The target is a bacterial cupin type-2 domain-containing protein.

Target sequence: MSDDDRPTEDAQHVWAFDDAEFKEVRPGFRRRVWSSDDMMLTFWRIEEGRGPTPYDNHPDNEQWGVVLKGKLDFRIGSDERRTLGPGDVYWAPKGHDHGDSLFIGDPEHGETWILDIFTPPREEYLGG

Starting nanobody, numbered sequentially along the chain: QVQLVESGGGMVQPGGSLRLSCAASGFTFSEYSMSWVRRAPGKGPEWVSVIYMVLSATSYADSVEGRFTISRDNAKNTLYLQMNSLKPEDTALYYCARRNYSGGKYTHDYWGQGTQVTVSS

Backbone model:
Amino acid sequence: MSDDDRPTEDAQHVWAFDDAEFKEVRPGFRRRVWSSDDMMLTFWRIEEGRGPTPYDNHPDNEQWGVVLKGKLDFRIGSDERRTLGPGDVYWAPKGHDHGDSLFIGDPEHGETWILDIFTPPREEYLGG
Amino acid sequence: QVQLVESGGGMVQPGGSLRLSCAASGFTFSEYSMSWVRRAPGKGPEWVSVIYMVLSATSYADSVEGRFTISRDNAKNTLYLQMNSLKPEDTALYYCARRNYSGGKYTHDYWGQGTQVTVSS
């Protein structure tokens, strides 16, 4: 790896949780996005009762997801619905259908929190 | 105008059962998650259970899980709480409440008058 690929000393390396940094991209769907050259993190905060979302497919991106709060009920790779709760992980290889998602919020907070990870970054999410 | 009216409370001995009902009007009932919340004598409100608009999924406070069952009938605009194996500590005023998301978190924006449940020997 050449020195040209190294981050500068003034690059930000640590981000605290900050409610003000989440952008509402459609009613009840807020996200915060971080991107490096190779990876993108998308932190979703979704109001309970939203969905169903359409199926999605990323022919150029591999996706992982982790449920942090609340529950996610969706389909991935089959017609079988799966309900994921805090700490559960899903994986969508490139070109793998997933979606039809329903969001069962956390009782205390009324949201589902999901951290999605893409490699490479999704171009349509660049800029937040 | 939104209205929530609870019924079905009463006195029961420990180990008994009661079924609470909440009649809803003035809004599209099926589009809202609904909660039961209770207030015991000398205590603040305690969330008991929620039934979500999504898949009619449910969640319960640890103190009632396995004993209480929340359900809804969207055709009748009615929320229910089946309470089994009742204990003296379940004695409280039970409220039906509509969940609403605002300002980054949920609130209960409309409440019923409450129905009293008293569990005593």
């Amino acid at each position: 790896m050449s020195d040209d690929d190294r981050p500068t000393e003034d690059a930000q390396h640590v981000w605290a949780f900050d409610d003000a940094e989440f952008k509402e991209v459609r009613p009840g769907f807020r996200r915060r996005v971080w991107s490096s050259d190779d990876m993108m993190l998308t932190f979703w905060r979704i109001e309970e009762g939203r969905g169903p979302t359409p199926y999605d497919n990323h022919p150029d991106n591999e996706q992982w997801g982790v449920v942090l709060k609340g529950k996610l009920d969706f389909r991935i790779g089959s017609d079988e619905r799966r309900t994921l709760g805090p700490g559960d992980v899903y994986w969508a290889p490139k070109g793998h259908d997933h979606g039809d998602s329903l969001f069962i919020g956390d009782p205390e907070h009324g949201e589902t929190w999901i951290l999605d990870i893409f490699t490479p970054p999704r171009e349509e999410y660049l800029g937040g | 105008q939104v209205q929530l009216v609870e019924s079905g409370g009463g006195m029961v001995q420990p180990g008994g059962s009661l079924r609470l009902s909440c009649a809803a009007s003035g809004f599209t009932f099926s589009e809202y998650s609904m909660s039961w919340v209770r207030r015991a004598p000398g205590k603040g409100p305690e969330w008991v259970s929620v039934i979500y608009m999504v898949l009619s999924a449910t969640s319960y406070a640890d103190s009632v899980e396995g004993r209480f069952t929340i359900s809804r009938d969207n055709a009748k605009n009615t929320l229910y709480l089946q309470m089994n194996s009742l204990k003296p500590e379940d004695t409280a005023l039970y409220y039906c409440a509509r969940r609403n998301y605002s300002g980054g978190k949920y609130t209960h924006d409309y409440w019923g008058q409450g129905t009293q449940v008293t569990v005593s020997s």

All structures and changes in binding described here are computed predictions, not lab measurements.

The first trial changes A to N at position 57, in the binder's CDR2 loop, and predicted binding is better. Alanine only rests against the target's I104. Asparagine keeps that contact and adds a hydrogen bond to the target's K71, which also bonds to the backbone of binder residue T58. Contacts shift elsewhere too, but giving the lysine a polar partner probably helps. The mutation is kept.

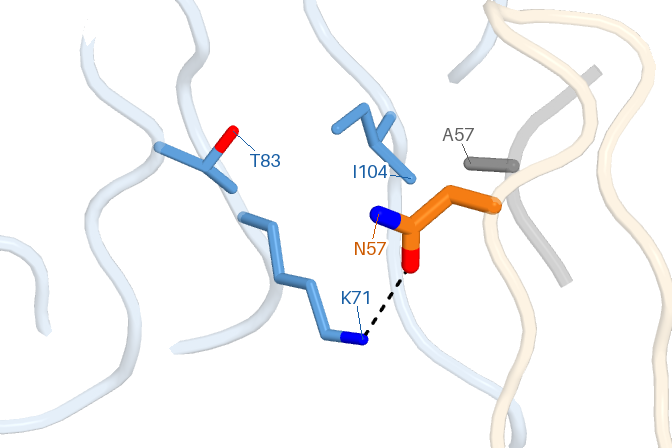
A to N at position 57, with the old side chain in gray, the new one in orange, and target residues K71, T83 and I104 in blue. Each close-up shows one of several predicted models, with close polar atoms joined by dashes; some don't hold up in repeat predictions, and the text doesn't count them.

The next trial combines N back to A at position 57 with two CDR3 mutations, K to R at 105 and Y to L at 106. The set appears beneficial to predicted binding. A57 gives up the bond to target K71, and R105 finds no steady partner. L106 loses tyrosine's hydrogen bonds but lies against the target's H109 and G110. The CDR3 changes may outweigh the loss at 57, though neither can be credited alone. All three carry forward.

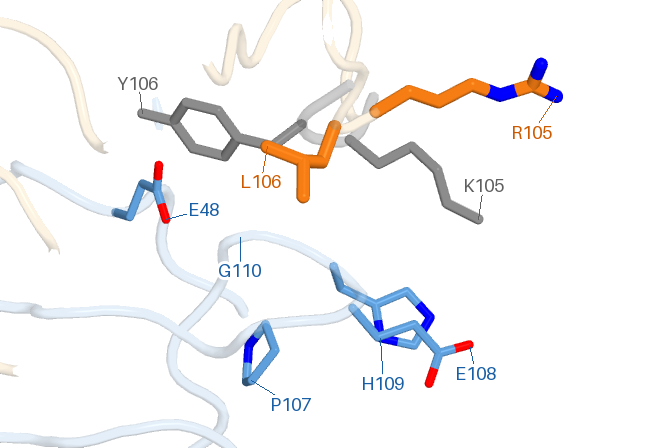
Y to L at 106 and K to R at 105, with target E48 and P107 through G110.

If S to I at position 33, Y to F at 101 and L to V at 106 are tested together, they should come out far behind the best design so far. In CDR1, S33 loses its hydrogen bond to the target's E48, leaving a greasy side chain beside a charge. F101 cannot make tyrosine's bond to target E111, and V106 trades target G110 for E108. The lost polar contacts are plausible causes, but the effects are entangled.

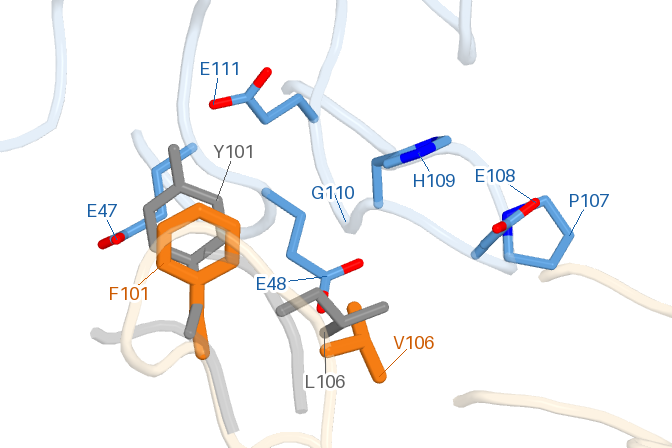
Y to F at 101 and L to V at 106, with target E47, E48 and P107 through E111.

With A to N at position 57 and Y to V at 101, the binder is predicted to bind more strongly. N57 recovers its hydrogen bond to the target's K71. The compact V101 lets go of target E111, stays against E47 and G110, and picks up E48. The earlier result for N57 suggests that it contributes, while valine's own effect is unknown. This becomes the best design so far.

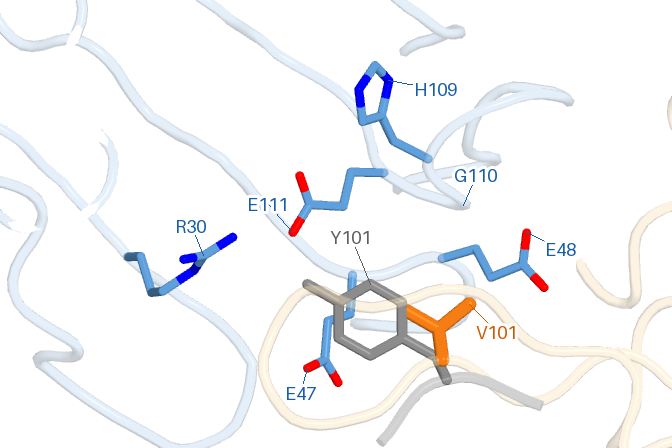
Y to V at 101, with target R30, E47, E48, G110 and E111.

Under R to H at position 99 and V to L at 101, both in CDR3, predicted binding is far worse. R99 forms a salt bridge with the target's E48 and hydrogen bonds to the backbone of its D106 and P107. Histidine, shorter and mostly neutral, is unlikely to do both jobs. The variant cannot be placed reliably on the target, however, so its contacts and leucine's role are unknown.

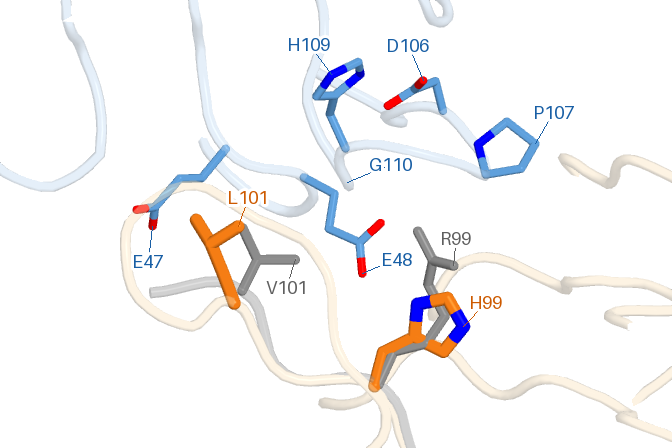
R to H at 99 and V to L at 101, laid onto the earlier design's pose near target E47, E48, D106 and P107.

Pairing Y to V at position 52 with L to S at 106 appears highly detrimental to modelled binding. The ring of Y52, in CDR2, lies along the target's I104, G105 and D106, whereas valine reaches only I104 and E48. In CDR3, serine keeps target H109 but loses E108. Both side chains shrink, which probably leaves this stretch of the target poorly covered.

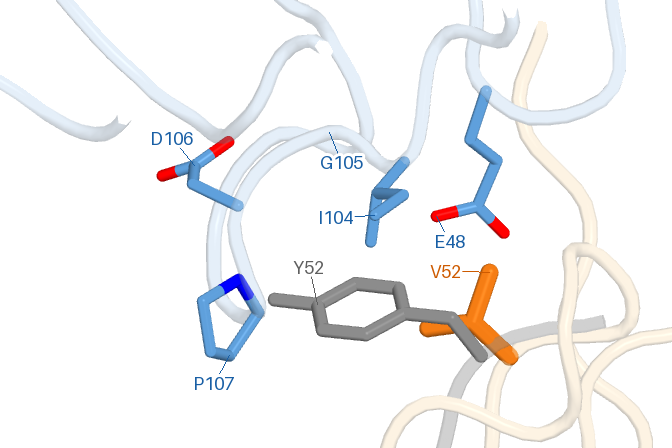
Y to V at 52, with target E48 and I104 through P107.

Tested alone, Y to N at position 52 should come out behind the best design so far. Asparagine gains a hydrogen bond to the target's E48 and still touches I104, but gives up G105 and D106. Nearby binder residues V54, L55 and T58 also lose contacts. A new hydrogen bond apparently does not repay the loss of a broad aromatic surface.

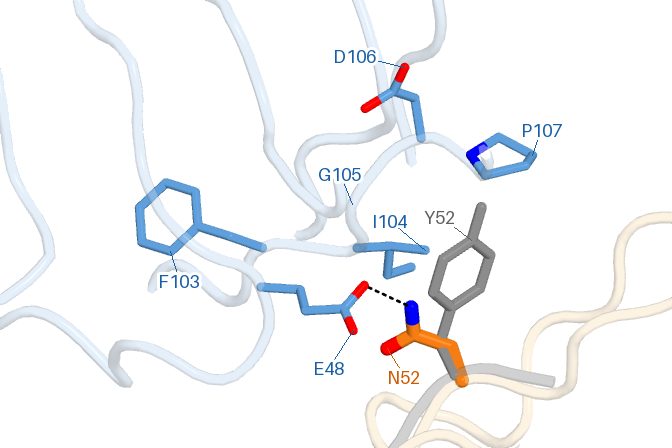
Y to N at 52, with target E48 and F103 through P107.

If the binder takes N to Q at position 57, S to D at 102 and G to S at 104, it is expected to bind far less strongly. Beforehand, N57 bonds to the target's K71, while S102 and G104 in CDR3 only graze the area around target E47. The variant has no dependable modelled position, so contacts cannot explain the drop. An added negative charge near E47 and the loss of a flexible glycine are both possibilities.

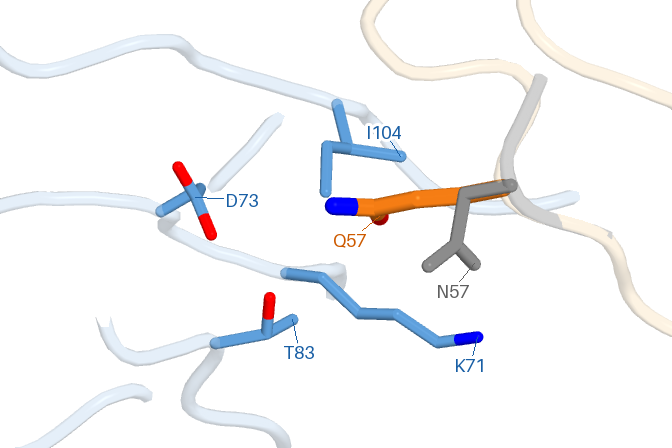
N to Q at 57, laid onto the earlier design's pose near target K71, D73, T83 and I104.

Under G to D at position 103, predicted binding is essentially unaffected. This CDR3 residue hydrogen-bonds to the target's E47 through its backbone, and aspartate preserves that bond. A contact that needs no side chain may be why the acid is tolerated. With nothing gained, glycine stays.

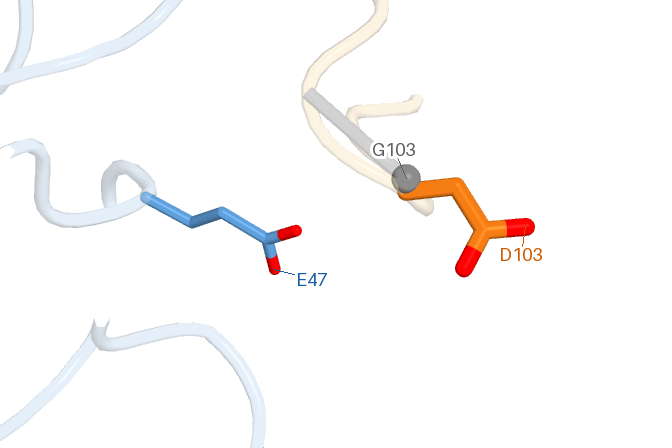
G to D at 103, with target E47.

Changing R to L at position 99 appears severely detrimental to predicted binding. Leucine's side chain has no charge to pair with the target's E48 and no hydrogen bond donors for the backbone of D106 and P107. No trustworthy bound arrangement emerges, but because this mutation comes alone, it points directly to the arginine's importance.

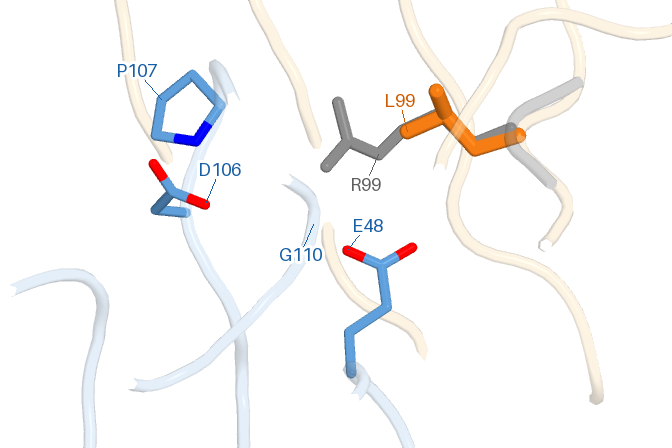
R to L at 99, laid onto the earlier design's pose near target E48, D106, P107 and G110.

A trial of S to R at position 33, R to Q at 99 and L to F at 106 should finish far behind the best design so far. It replaces both binder side chains that bond to the target's E48, along with the leucine beside target E108 and H109. Where the new side chains would sit is uncertain. In this combination, an arginine at 33 does not seem to stand in for the one at 99.

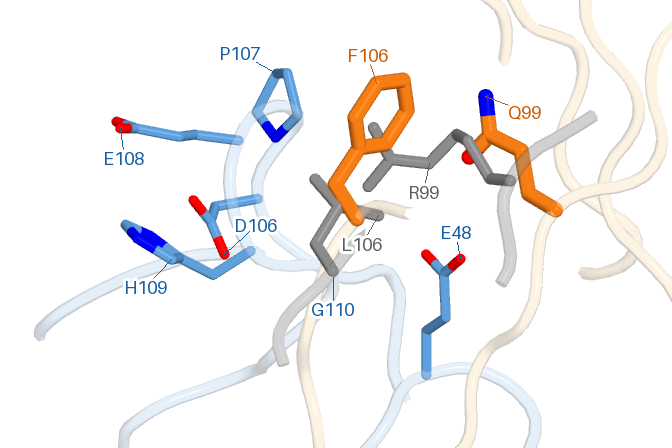
L to F at 106 and R to Q at 99, with target E48 and D106 through G110.

With N to D at position 57, the binder is predicted to bind about as strongly as before. Aspartate turns the hydrogen bond with the target's K71 into a salt bridge and stays against I104. Meanwhile, binder T58 loses its backbone bond to K71, and L55 leaves target L102. The gain and the losses may cancel, and asparagine remains.

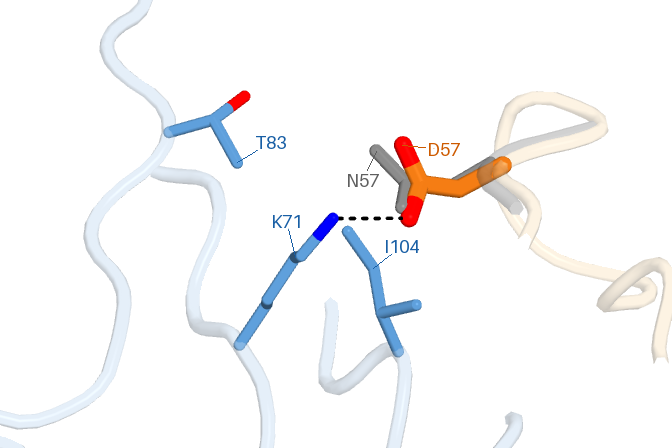
N to D at 57, with target K71, T83 and I104.

Under N to L at position 57, modelled binding is worse. Leucine still touches the target's I104 but cannot bond to K71, and the same T58 and L55 contacts disappear as with aspartate. The two replacements are similar in size, so the comparison suggests that a polar partner for the lysine makes the difference.

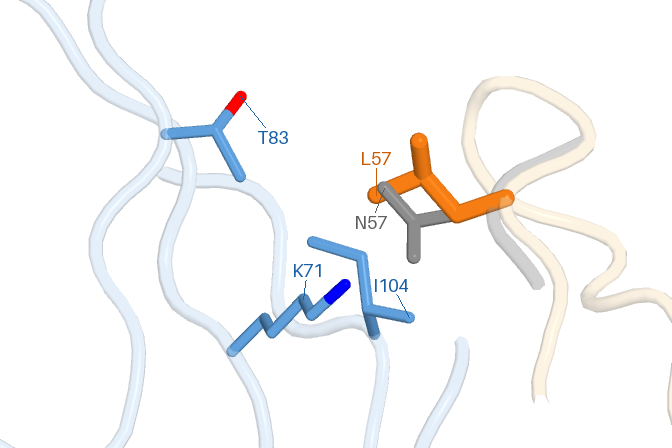
N to L at 57, with target K71, T83 and I104.

Combining M to S at position 53 with L to P at 106 appears very damaging to predicted binding. M53, in CDR2, leans on the target's E48 and G49, while serine holds no lasting contact. Binder S33 also loses its bond to E48. Proline keeps target E108 and H109 and adds G110, so the visible losses point toward position 53, although proline's constrained backbone could also disturb CDR3.

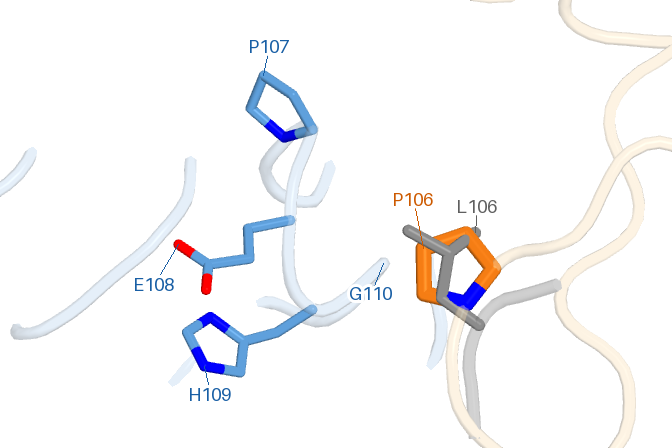
L to P at 106, with target P107 through G110.

If Y to S at position 52 is tested, it should fall behind the best design so far. Where tyrosine spans the target's I104 through D106, serine merely brushes I104. Binder V54 also parts from target G49, and binder S59 from target P107. As with asparagine, a small polar side chain seems unable to fill the ring's place.

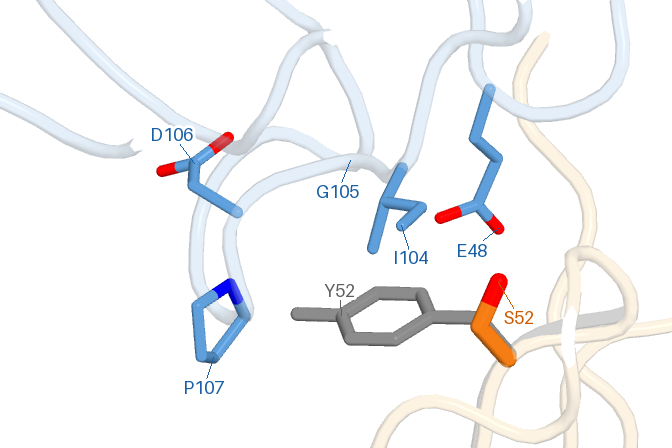
Y to S at 52, with target E48 and I104 through P107.

Given V to T at position 54 and L to D at 55, the binder is expected to bind much less strongly. The original CDR2 pair covers the target's hydrophobic L102 and I104, along with G49 and D73. Threonine hardly reaches L102, aspartate has no stable contact, and the bonds to target K71 vanish. Polar groups probably suit this patch poorly, and target D73 may repel the new acid.

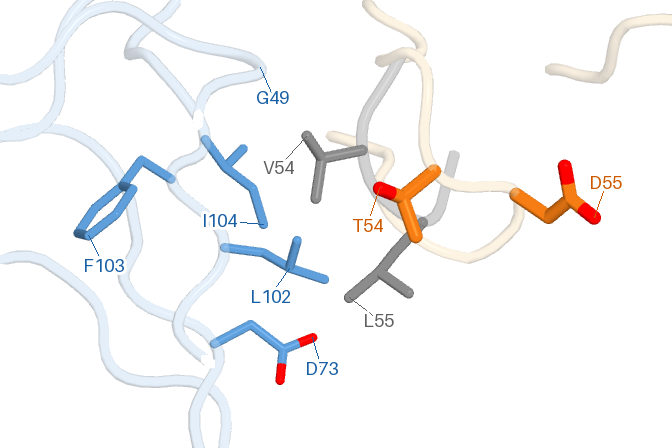
V to T at 54 and L to D at 55, with target G49, D73, L102 and I104.

Under S to Y at position 59, predicted binding is far worse. Tyrosine keeps serine's contact with the target's P107 and also reaches K71. Elsewhere in CDR2, though, Y52 trades target D106 for E48, M53 loses E48, and V54 loses G49. The bulky ring may nudge the loop out of place.

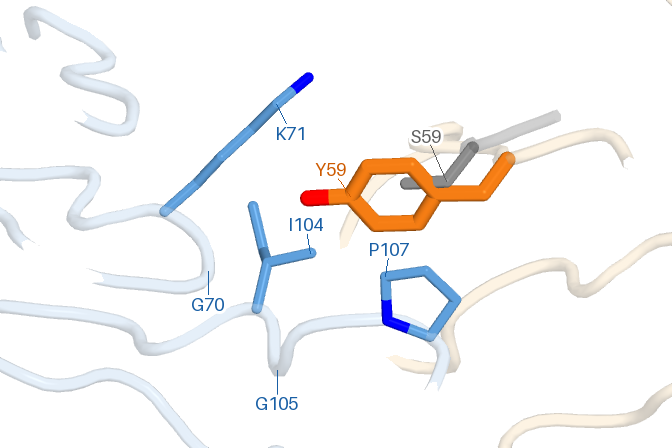
S to Y at 59, with target K71, I104, G105 and P107.

Together, N to Q at position 57 and R to H at 99 appear detrimental to computed binding. Glutamine preserves the contacts with the target's K71 and I104. Histidine makes a hydrogen bond to target E48 in place of the salt bridge, and no longer bonds to the backbone of D106 and P107. That makes position 99 the likelier cause, though this trial does not isolate it.

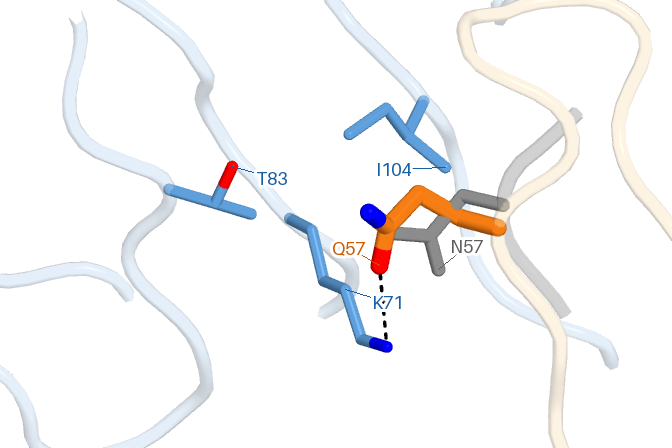
N to Q at 57, with target K71, T83 and I104.

The best design overall comes from the fourth trial. It differs from the start by A to N at position 57, Y to V at 101, K to R at 105 and Y to L at 106. Its predicted binding is far better than the starting design's, with moderate confidence in the modelled interface.

Final sequence: QVQLVESGGGMVQPGGSLRLSCAASGFTFSEYSMSWVRRAPGKGPEWVSVIYMVLSNTSYADSVEGRFTISRDNAKNTLYLQMNSLKPEDTALYYCARRNVSGGRLTHDYWGQGTQVTVSS

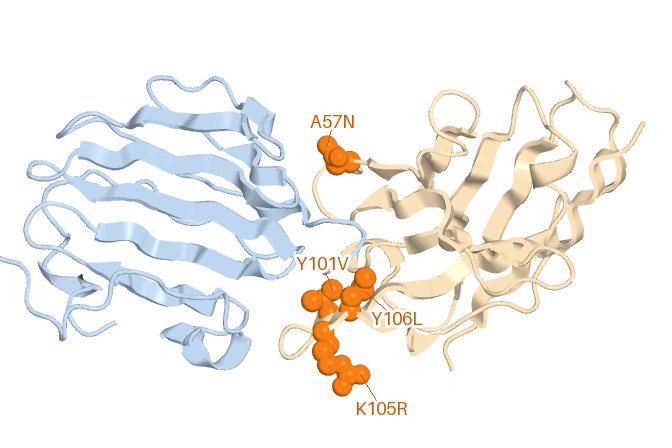
The whole final complex, with the target in pale blue, the binder in pale orange, and side chains that differ from the start as orange spheres.

Against this target, the predictions favor arginine at binder position 99, where it pairs with the target's E48 and bonds to the backbone of D106 and P107. Every variant that replaces it falls behind. S33 also bonds to E48, although it is never changed alone.

In CDR2, they favor a broad tyrosine ring at 52 and, on the evidence of combined mutations, hydrophobic side chains at 53 to 55 over the target's G49, L102 and I104. Position 57 does best with a polar partner for target K71, either asparagine or aspartate. At 59, which sits with framework residue W47 against target P107, a small serine does much better than tyrosine.

In CDR3, the best design has valine at 101 and leucine at 106 along the target's loops, though their separate contributions are unresolved, and position 103 accepts glycine or aspartate. The changes to avoid, by these predictions, are removing the arginine at 99, shrinking 52, making 53 to 55 polar, putting a nonpolar side chain at 57 and adding bulk at 59.